# Tuning a nanobody against translation initiation factor 1A

The target is translation initiation factor 1A from Thermoprotei: MRCLSKKHQKQGDEHGGEIPLPNPDEGTIICGVVRHLGGDYLIAKCLDGVDRKIRIPGKLRRKVWITEGDIILVGLWDFSSEKGEVVYKYGKNEVNKLVEKGVVPKEFIDALSELI

The starting binder is a 122-residue nanobody: EVQLVESGGGLVQAGGSLRLFCAASGFTSSPRWMAWLRQAPGKRREWVAMIYSWGQMYYADSVKDRFTISRDNAKNTVSLQMNSLKPEDTAIYFCAARASFFKSLKPSKLHWGQGTQVTVSS

A model of the two together, with the target as the first chain:
């Protein structure tokens, strides 16, 4: 659709090791992939408890492989929406850091493994 | 059955402070996610702050460092301490909550209350 917040990519791109975090102003939330629907779509359980149909943008699809059990950062049109798009896929070490920081509770990771 | 009741709104001068409270009842288990939203006249409702049951908190950039969200999981209450208030903070403030079922794909409904008016005069 469109993204027009004044979001420059001037984050410390050379910052190395910086993990993208959820931000209400950007409409982002962390979710776990429950099922790959084929094509560009996923079903994901998000930290607010909502299950959502999530689109993988073509730009990202060419760079990463996303499968069940992955933890992703999702952008929403608004927080009442049950749809969204993948913004970022977290790697295993990044997920461990998210848990250490309290951004994602261990219970969520455990529950996700039971859902897939 | 589920009810969210906001309180603490009022008229305050710019630079002042105000504390909002939200009491949640009717949930079968403590909500995992609670938040404050606001809506100014003629504008869309926007998120202000959110807090998870494990303590993680997030703030909109416009209120960061001025507002503090907190919750009492035993009482299912959430509050919003608002400091250094500005006229642009004038809005109806709504409390919102969701029950969360990490282990099942049960529907999760967004609940929110009637709101409480905050007016900041210059």
């Amino acid at each position: 659709m469109r993204c027009l917040s004044k979001k420059h990519q001037k984050q410390g791109d050379e910052h190395g090791g910086e993990i993208p975090l959820p931000n209400p102003d950007e409409g982002t939330i962390i979710c776990g992939v429950v099922r790959h629907l084929g094509g560009d779509y996923l079903i994901a359980k998000c930290l607010d408890g909502v299950d959502r149909k999530i689109r993988i943008p073509g730009k990202l699809r060419r760079k990463v492989w996303i499968t069940e059990g992955d933890i992703i950062l999702v952008g929403l049109w608004d927080f009442s929406s049950e749809k969204g798009e993948v913004v970022y896929k977290y790697g295993k070490n990044e997920v461990n850091k998210l848990v250490e920081k309290g951004v994602v509770p261990k219970e969520f990771i455990d529950a996700l493994s039971e859902l897939i | 059955e589920v009810q969210l009741v906001e309180s603490g709104g009022g008229l305050v001068q710019a630079g002042g402070s105000l504390r909002l409270f939200c009491a949640a009842s009717g949930f079968t288990s403590s909500p995992r996610w609670m938040a404050w939203l606001r809506q100014a006249p003629g504008k869309r409702r926007e998120w202000v702050a959110m807090i998870y049951s494990w303590g993680q908190m997030y703030y909109a950039d416009s209120v960061k460092d001025r507002f503090t969200i907190s919750r009492d999981n035993a009482k299912n209450t959430v509050s919003l301490q608002m400091n250094s208030l500005k006229p642009e903070d004038t809005a109806i403030y709504f409390c919102a909550a969701r029950a969360s079922f990490f282990k099942s794909l049960k529907p999760s409904k967004l609940h929110w209350g009637q709101g409480t008016q905050v007016t900041v005069s210059s």

The site spans the target's loop around P22 and P24, its K45 to R52 stretch, the loop bearing F79, and the partly helical region from G102 to L115. Numbering runs sequentially along each chain, with no antibody scheme, and residues are the binder's unless assigned to the target. Every structure and binding verdict here comes from computation, not measurement.

## The contacts around target L47 and D48

Candidate 1 carries R32->V in CDR1 and S100->G in CDR3. R32 has no stable contact, and S100 rests on target G49. Is this predicted to improve on the starting design?

Result: Yes, by a large margin, and both mutations carry forward. V32 grazes target L47 and D48, and G100 grazes target G49. Framework W47 gains a hydrogen bond to target D25, while R98 loses its salt bridge to target D48 but also its closeness to the like-charged target R52. Smaller side chains may let the loops settle more comfortably, though neither mutation can be credited alone.

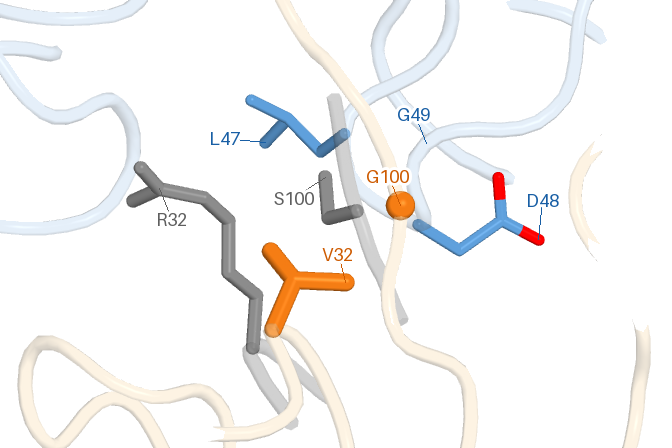
R32->V and S100->G beside target L47, D48 and G49, with old side chains gray, new ones orange and target residues blue. In every panel, a dashed line is a polar contact in that particular model; only those that persist from model to model count as bonds in the text.

## The outer contacts of CDR2 and CDR3

Candidate 2 makes Y58->H in CDR2 and K106->H in CDR3. Y58 lies against target P22 and P24, and K106 brushes target D51. Where does its predicted binding stand against the best design so far?

Result: Far behind, with no reliable bound arrangement. Aromatic rings stack well on prolines, and the smaller, more polar histidine may cover this pair poorly.

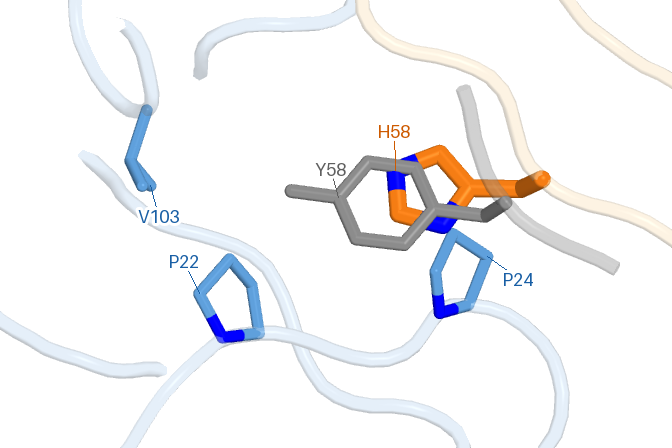
Y58->H beside target P22, P24 and V103.

Candidate 3 combines F102->L and S104->N in CDR3. F102 sits against target L47, E107 and F108, and the backbone of S104 hydrogen-bonds to target K45. What is the expected outcome?

Result: Probably much weaker binding. The model cannot place the binder with confidence. Leucine is hydrophobic but may lack the flat surface this patch favors, and asparagine could also disturb the loop.

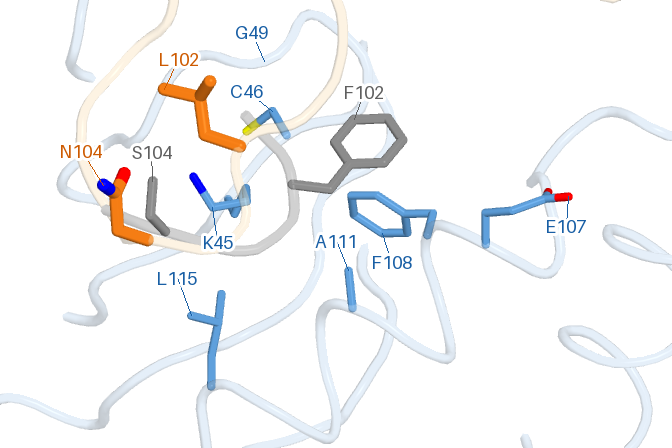
F102->L and S104->N near target K45, E107, F108 and A111.

Candidate 4 trims CDR2 with Q56->A and M57->A. Q56 leans on target V103, while M57 has no lasting contact. What is this likely to do to binding?

Result: It is predicted to enhance it, and both alanines join V32 and G100 in the best design so far. A56 only skims target G102 and V103, but W54 gains a hydrogen bond to the backbone of target V103. R98 regains its salt bridge to target D48, while W47 loses contact with target D25. Trimming the pair may help W54 approach the target backbone.

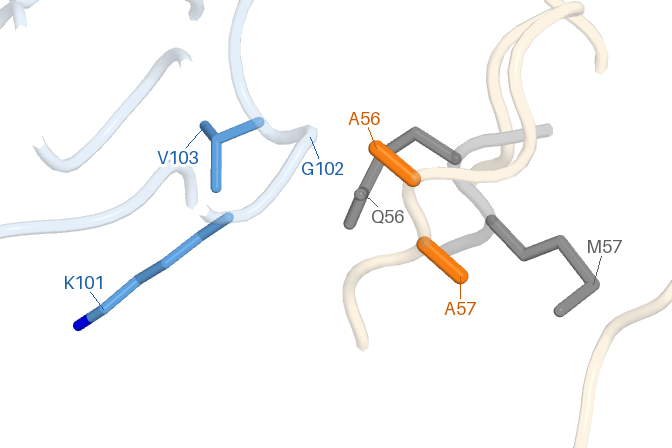
Q56->A and M57->A near target K101, G102 and V103.

Candidate 5 enlarges CDR2 with S53->W and A56->Y. S53 has no regular partner, and A56 skims target G102 and V103. Is the call keep, cut or indifferent?

Result: Cut; predicted binding worsens greatly. Y56 presses on target G102 and V103, and W53 just reaches target E107. However, W33 and M50 leave target F79, and W54 loses its bond to target V103. The added bulk seems to make local contacts at the expense of existing ones.

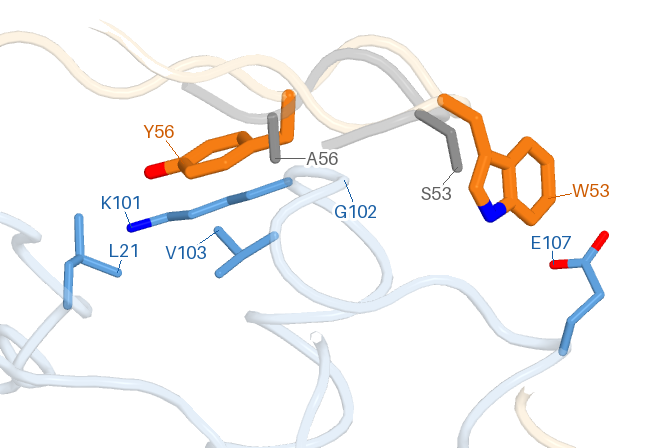
S53->W and A56->Y near target G102, V103 and E107.

## The aromatic contacts and R98

Candidate 6 carries Y58->M and F102->R. Y58 covers target P22 and P24, and F102 nestles among target L47, P105, E107 and F108. Is an improvement predicted?

Result: No, a large step backward, and no convincing complex forms in the model. Two rings go at once, and arginine brings charge to a mostly hydrophobic patch, a cost that nearby target E107 may not repay.

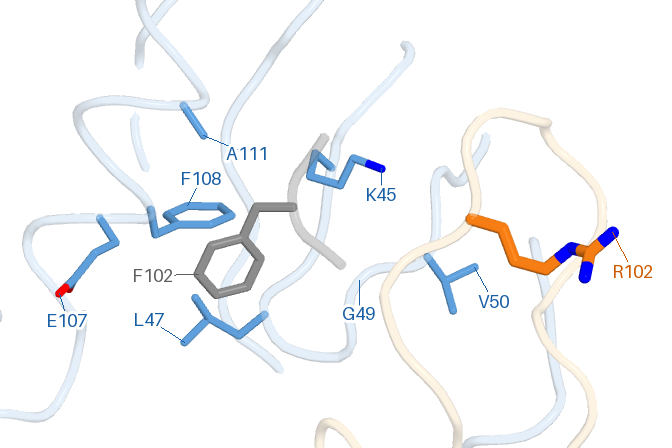
F102->R, overlaid on the earlier design's pose, near target L47, E107 and F108.

Candidate 7 pairs R98->S with F102->Y. In CDR3, R98 lies along target D48 and V50, forms a salt bridge with that aspartate and hydrogen-bonds to the backbone of target F79. F102 occupies the patch around target F108. Where does this stand in predicted binding?

Result: Far behind the best design so far, with its placement uncertain. Serine is probably too short to replace arginine's contacts. Tyrosine keeps the ring, but its hydroxyl may be costly to bury.

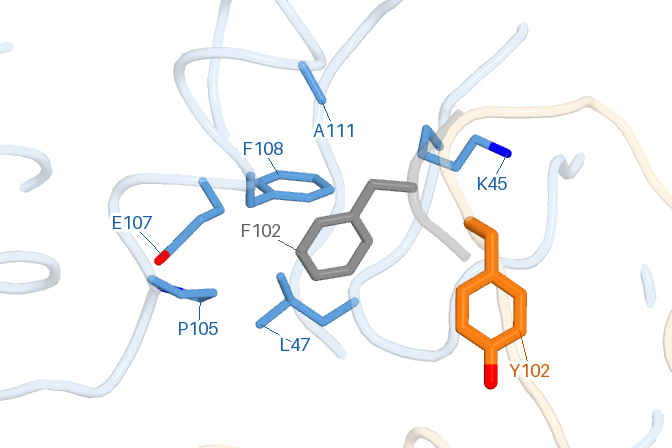
F102->Y, overlaid on the earlier design's pose, near target L47, P105 and F108.

Candidate 8 makes W54->Y in CDR2 and S108->F in CDR3. W54 rests on target L47 and P105 and hydrogen-bonds to the backbone of target G102 and V103. S108 lightly touches target D48 and V50. What outcome is expected?

Result: Probably greatly diminished binding, with no dependable pose to inspect. Tyrosine may not reproduce tryptophan's combination of broad ring and well-placed donor, and phenylalanine may crowd position 108.

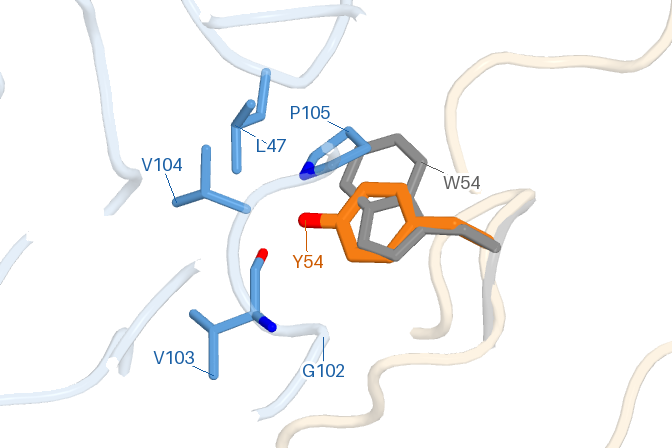
W54->Y, overlaid on the earlier design's pose, near target L47, G102, V103 and P105.

Candidate 9 combines M50->V in CDR2 with R98->N. M50 touches target P24 and F79, and R98 links target D48, V50 and F79. What is the likely effect on binding?

Result: A large predicted loss. V50 makes no steady contact, and N98 offers only a hydrogen bond to the backbone of target D48. K103 also loses a salt bridge to target E114, and L110 leaves target S80. Both replacements appear too short for the original contacts.

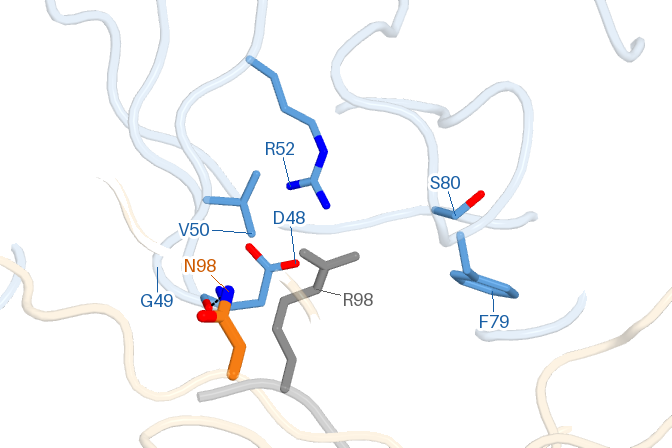
R98->N near target D48, V50, R52 and F79.

Candidate 10 changes CDR3 with F101->W and S108->T. F101 grazes target K45 and G49, and S108 grazes target D48 and V50. Keep, cut or indifferent?

Result: Cut; computed binding is much worse. Both new residues keep those light contacts, T108 also brushes target G49, and W54 loses its bond to target V103. These small changes do not readily explain so large a drop.

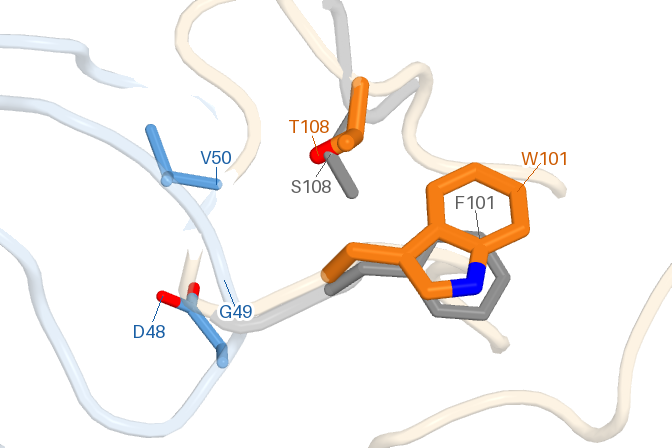
F101->W and S108->T near target D48, G49 and V50.

## The CDR2 face and its CDR3 neighbors

Candidate 11 carries Y52->W and A56->S in CDR2. Y52 sits on target L47, and A56 skims target G102 and V103. Is this predicted to beat the best design so far?

Result: No, it falls far short, and the binder's position is unresolved. Tryptophan may be too large beside target L47, which W54 and F102 also contact, although serine's part cannot be separated.

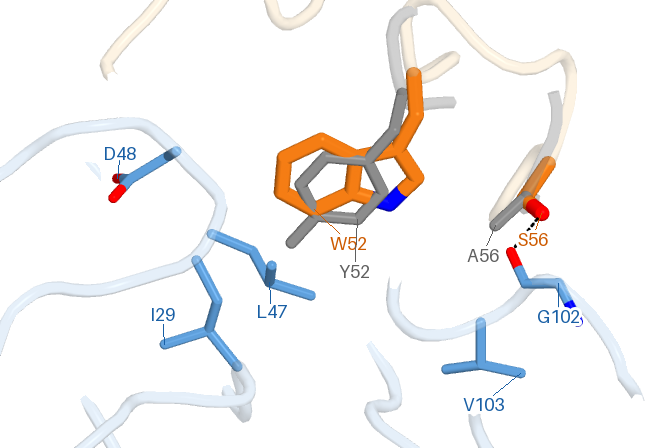
Y52->W and A56->S near target L47, D48, G102 and V103.

Candidate 12 joins Y58->H with S108->D. Y58 covers target P22 and P24, and S108 lies at the edge of target D48 and V50. Where does its modelled binding stand?

Result: Far behind, without a trustworthy pose. Histidine may again suit the prolines poorly, and the new aspartate could be repelled by target D48.

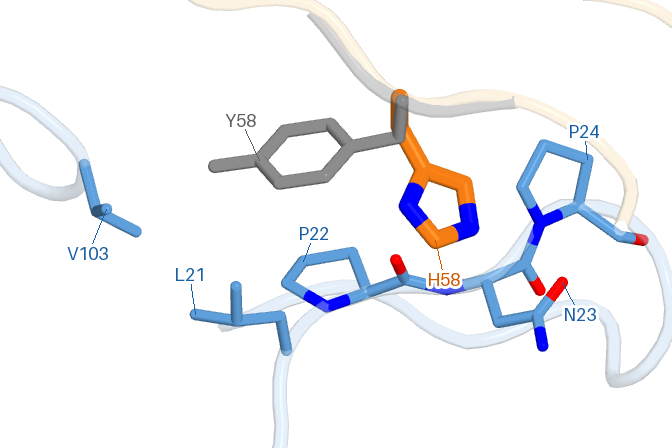
Y58->H, overlaid on the earlier design's pose, near target P22, N23 and P24.

Candidate 13 makes M50->W and R98->H. M50 spans target P24 and F79, and R98 engages target D48, V50 and the backbone of target F79. What is the expected outcome?

Result: Probably much weaker binding, and the binder shifts on the target. W50 keeps only target P24. H98 touches target D48, G49 and V50 without arginine's salt bridge or hydrogen bond. V32, W33 and W54 each lose an interaction, suggesting that the new rings fit only by displacing their neighbors.

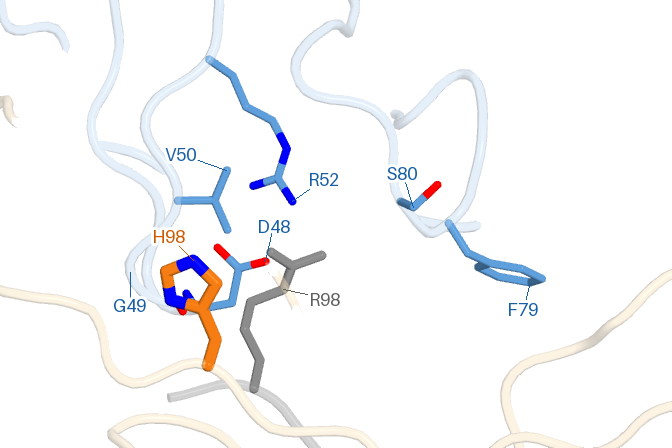
R98->H near target D48, G49, V50 and F79.

Candidate 14 pairs W54->F with K103->F. W54 rests on target L47 and P105 and bonds to the nearby target backbone. In CDR3, K103 touches target A111 and forms a salt bridge with target E114. What is this likely to do to binding?

Result: It is predicted to diminish it sharply, and no clear binding mode emerges. A phenylalanine side chain supplies neither a donor nor a charge, so polar contacts are probably lost at both positions.

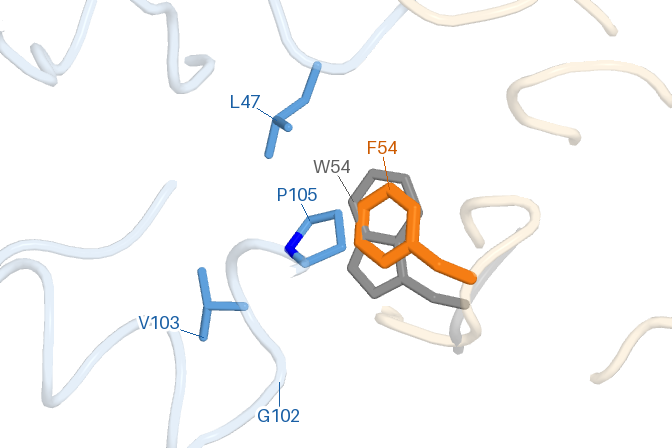
W54->F near target L47, G102, V103 and P105.

## The surface around target P105 and F108

Candidate 15 combines V32->A and F102->V. V32 rests on target D48, and F102 contacts target L47, P105, E107 and F108. Is this one to keep, cut or treat as neutral?

Result: Cut; predicted binding falls steeply, and the modelled complex is unreliable. Both side chains shrink, and valine probably cannot span the surface that the ring covers.

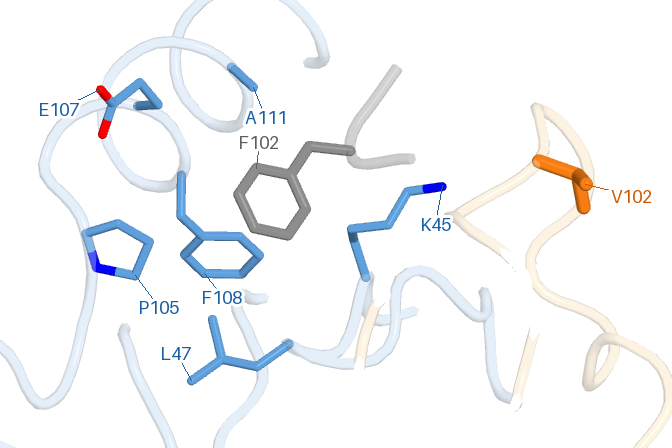
F102->V, overlaid on the earlier design's pose, near target L47, P105 and F108.

Candidate 16 carries F102->V and K103->R. F102 sits against the patch around target F108, and K103 meets target A111 and E114. Does the prediction show an improvement?

Result: No, a large setback, with no well-defined pose. Arginine preserves the positive charge, which makes the missing ring the likelier cause, though this pair does not isolate it.

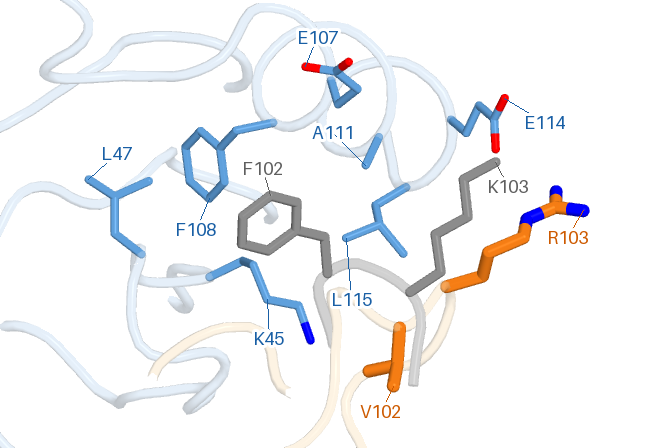
F102->V and K103->R near target L47, F108, A111 and E114.

Candidate 17 makes Y59->W in CDR2 along with F102->V. Y59 brushes target N23 and P24, while F102 reaches from target L47 to target F108. Where does it stand in predicted binding?

Result: Far behind the best design so far. W59 keeps the same faint contacts, but V102 has no stable hold on the target, and K103 leaves target A111. This supports the inference that valine is too short here.

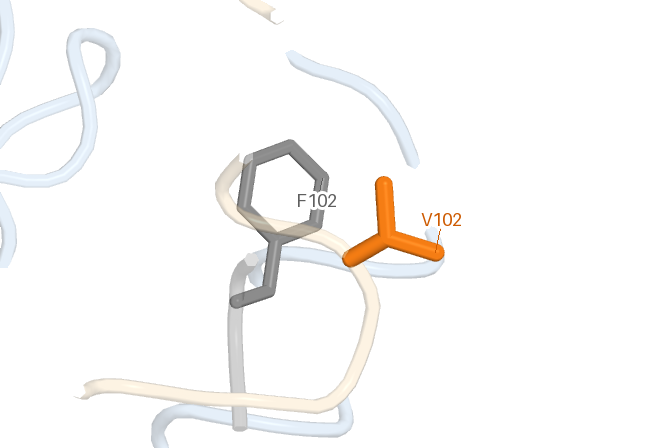
F102->V, with the old binder overlaid on the new pose and no target residue near enough to draw.

Candidate 18 pairs W54->F with S108->G. W54 covers target L47 and P105 and bonds to the backbone of target G102 and V103. S108 grazes target D48 and V50. What outcome is expected?

Result: Probably far weaker binding, and the model settles on no firm placement. Losing the indole NH is a plausible cause, and glycine may also loosen CDR3.

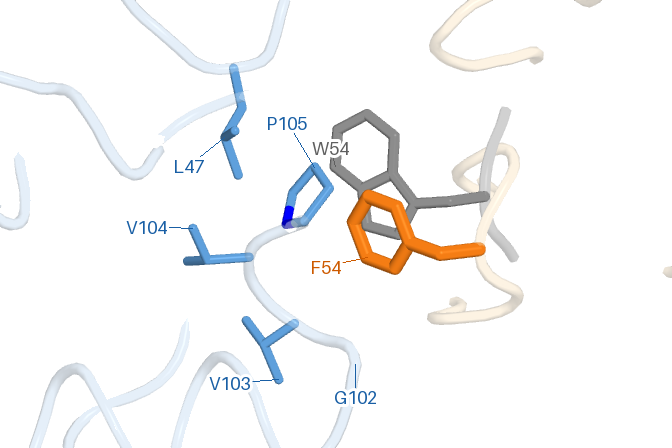
W54->F near target L47, G102, V103, V104 and P105.

Candidate 19 combines A56->F and F102->I. A56 skims target G102 and V103, and F102 contacts target L47, P105, E107 and F108. What is the likely effect on binding?

Result: A large predicted decline. F56 presses on target G102 and V103, but I102 retains only target F108. W54 loses its bond to target V103, and R98 its salt bridge to target D48. As with tyrosine, a ring at 56 may unsettle W54, while isoleucine covers less of the target than phenylalanine.

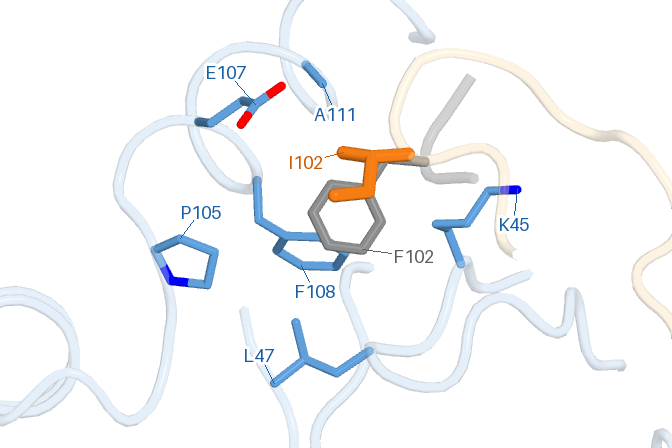
F102->I near target L47, P105, E107 and F108.

## The whole interface

The best design overall is candidate 4, which carries R32->V, Q56->A, M57->A and S100->G and is predicted to bind far better than the start.

Its sequence is: EVQLVESGGGLVQAGGSLRLFCAASGFTSSPVWMAWLRQAPGKRREWVAMIYSWGAAYYADSVKDRFTISRDNAKNTVSLQMNSLKPEDTAIYFCAARAGFFKSLKPSKLHWGQGTQVTVSS

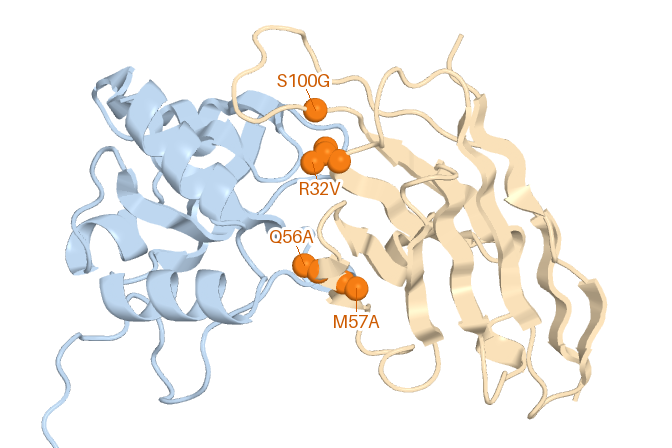
The final complex, with the target pale blue, the binder pale orange and side chains that differ from the start as orange spheres.

What does this target want from a binder? Because all mutations come in pairs, preferences at single positions are inferences. The predictions favor aromatic side chains on the target's hydrophobic surfaces: Y58 on target P22 and P24, Y52 on target L47, and F102 across target L47, P105 and F108. At 54 they favor tryptophan, which both covers target L47 and P105 and hydrogen-bonds to the target backbone. W33, W47 and the flexible M50 gather around target F79.

They also favor long, positive side chains facing the target's acids, R98 at target D48 and K103 at target E114, although candidate 1 improves without the R98 salt bridge. Small residues suit positions 32, 56, 57 and 100.

The changes to avoid, on these predictions, are replacing the main aromatics even with close relatives, shortening R98, and placing a bulky ring at 56. Lightly contacting positions are not necessarily free to vary either, since every candidate that alters S108 is predicted to bind much worse.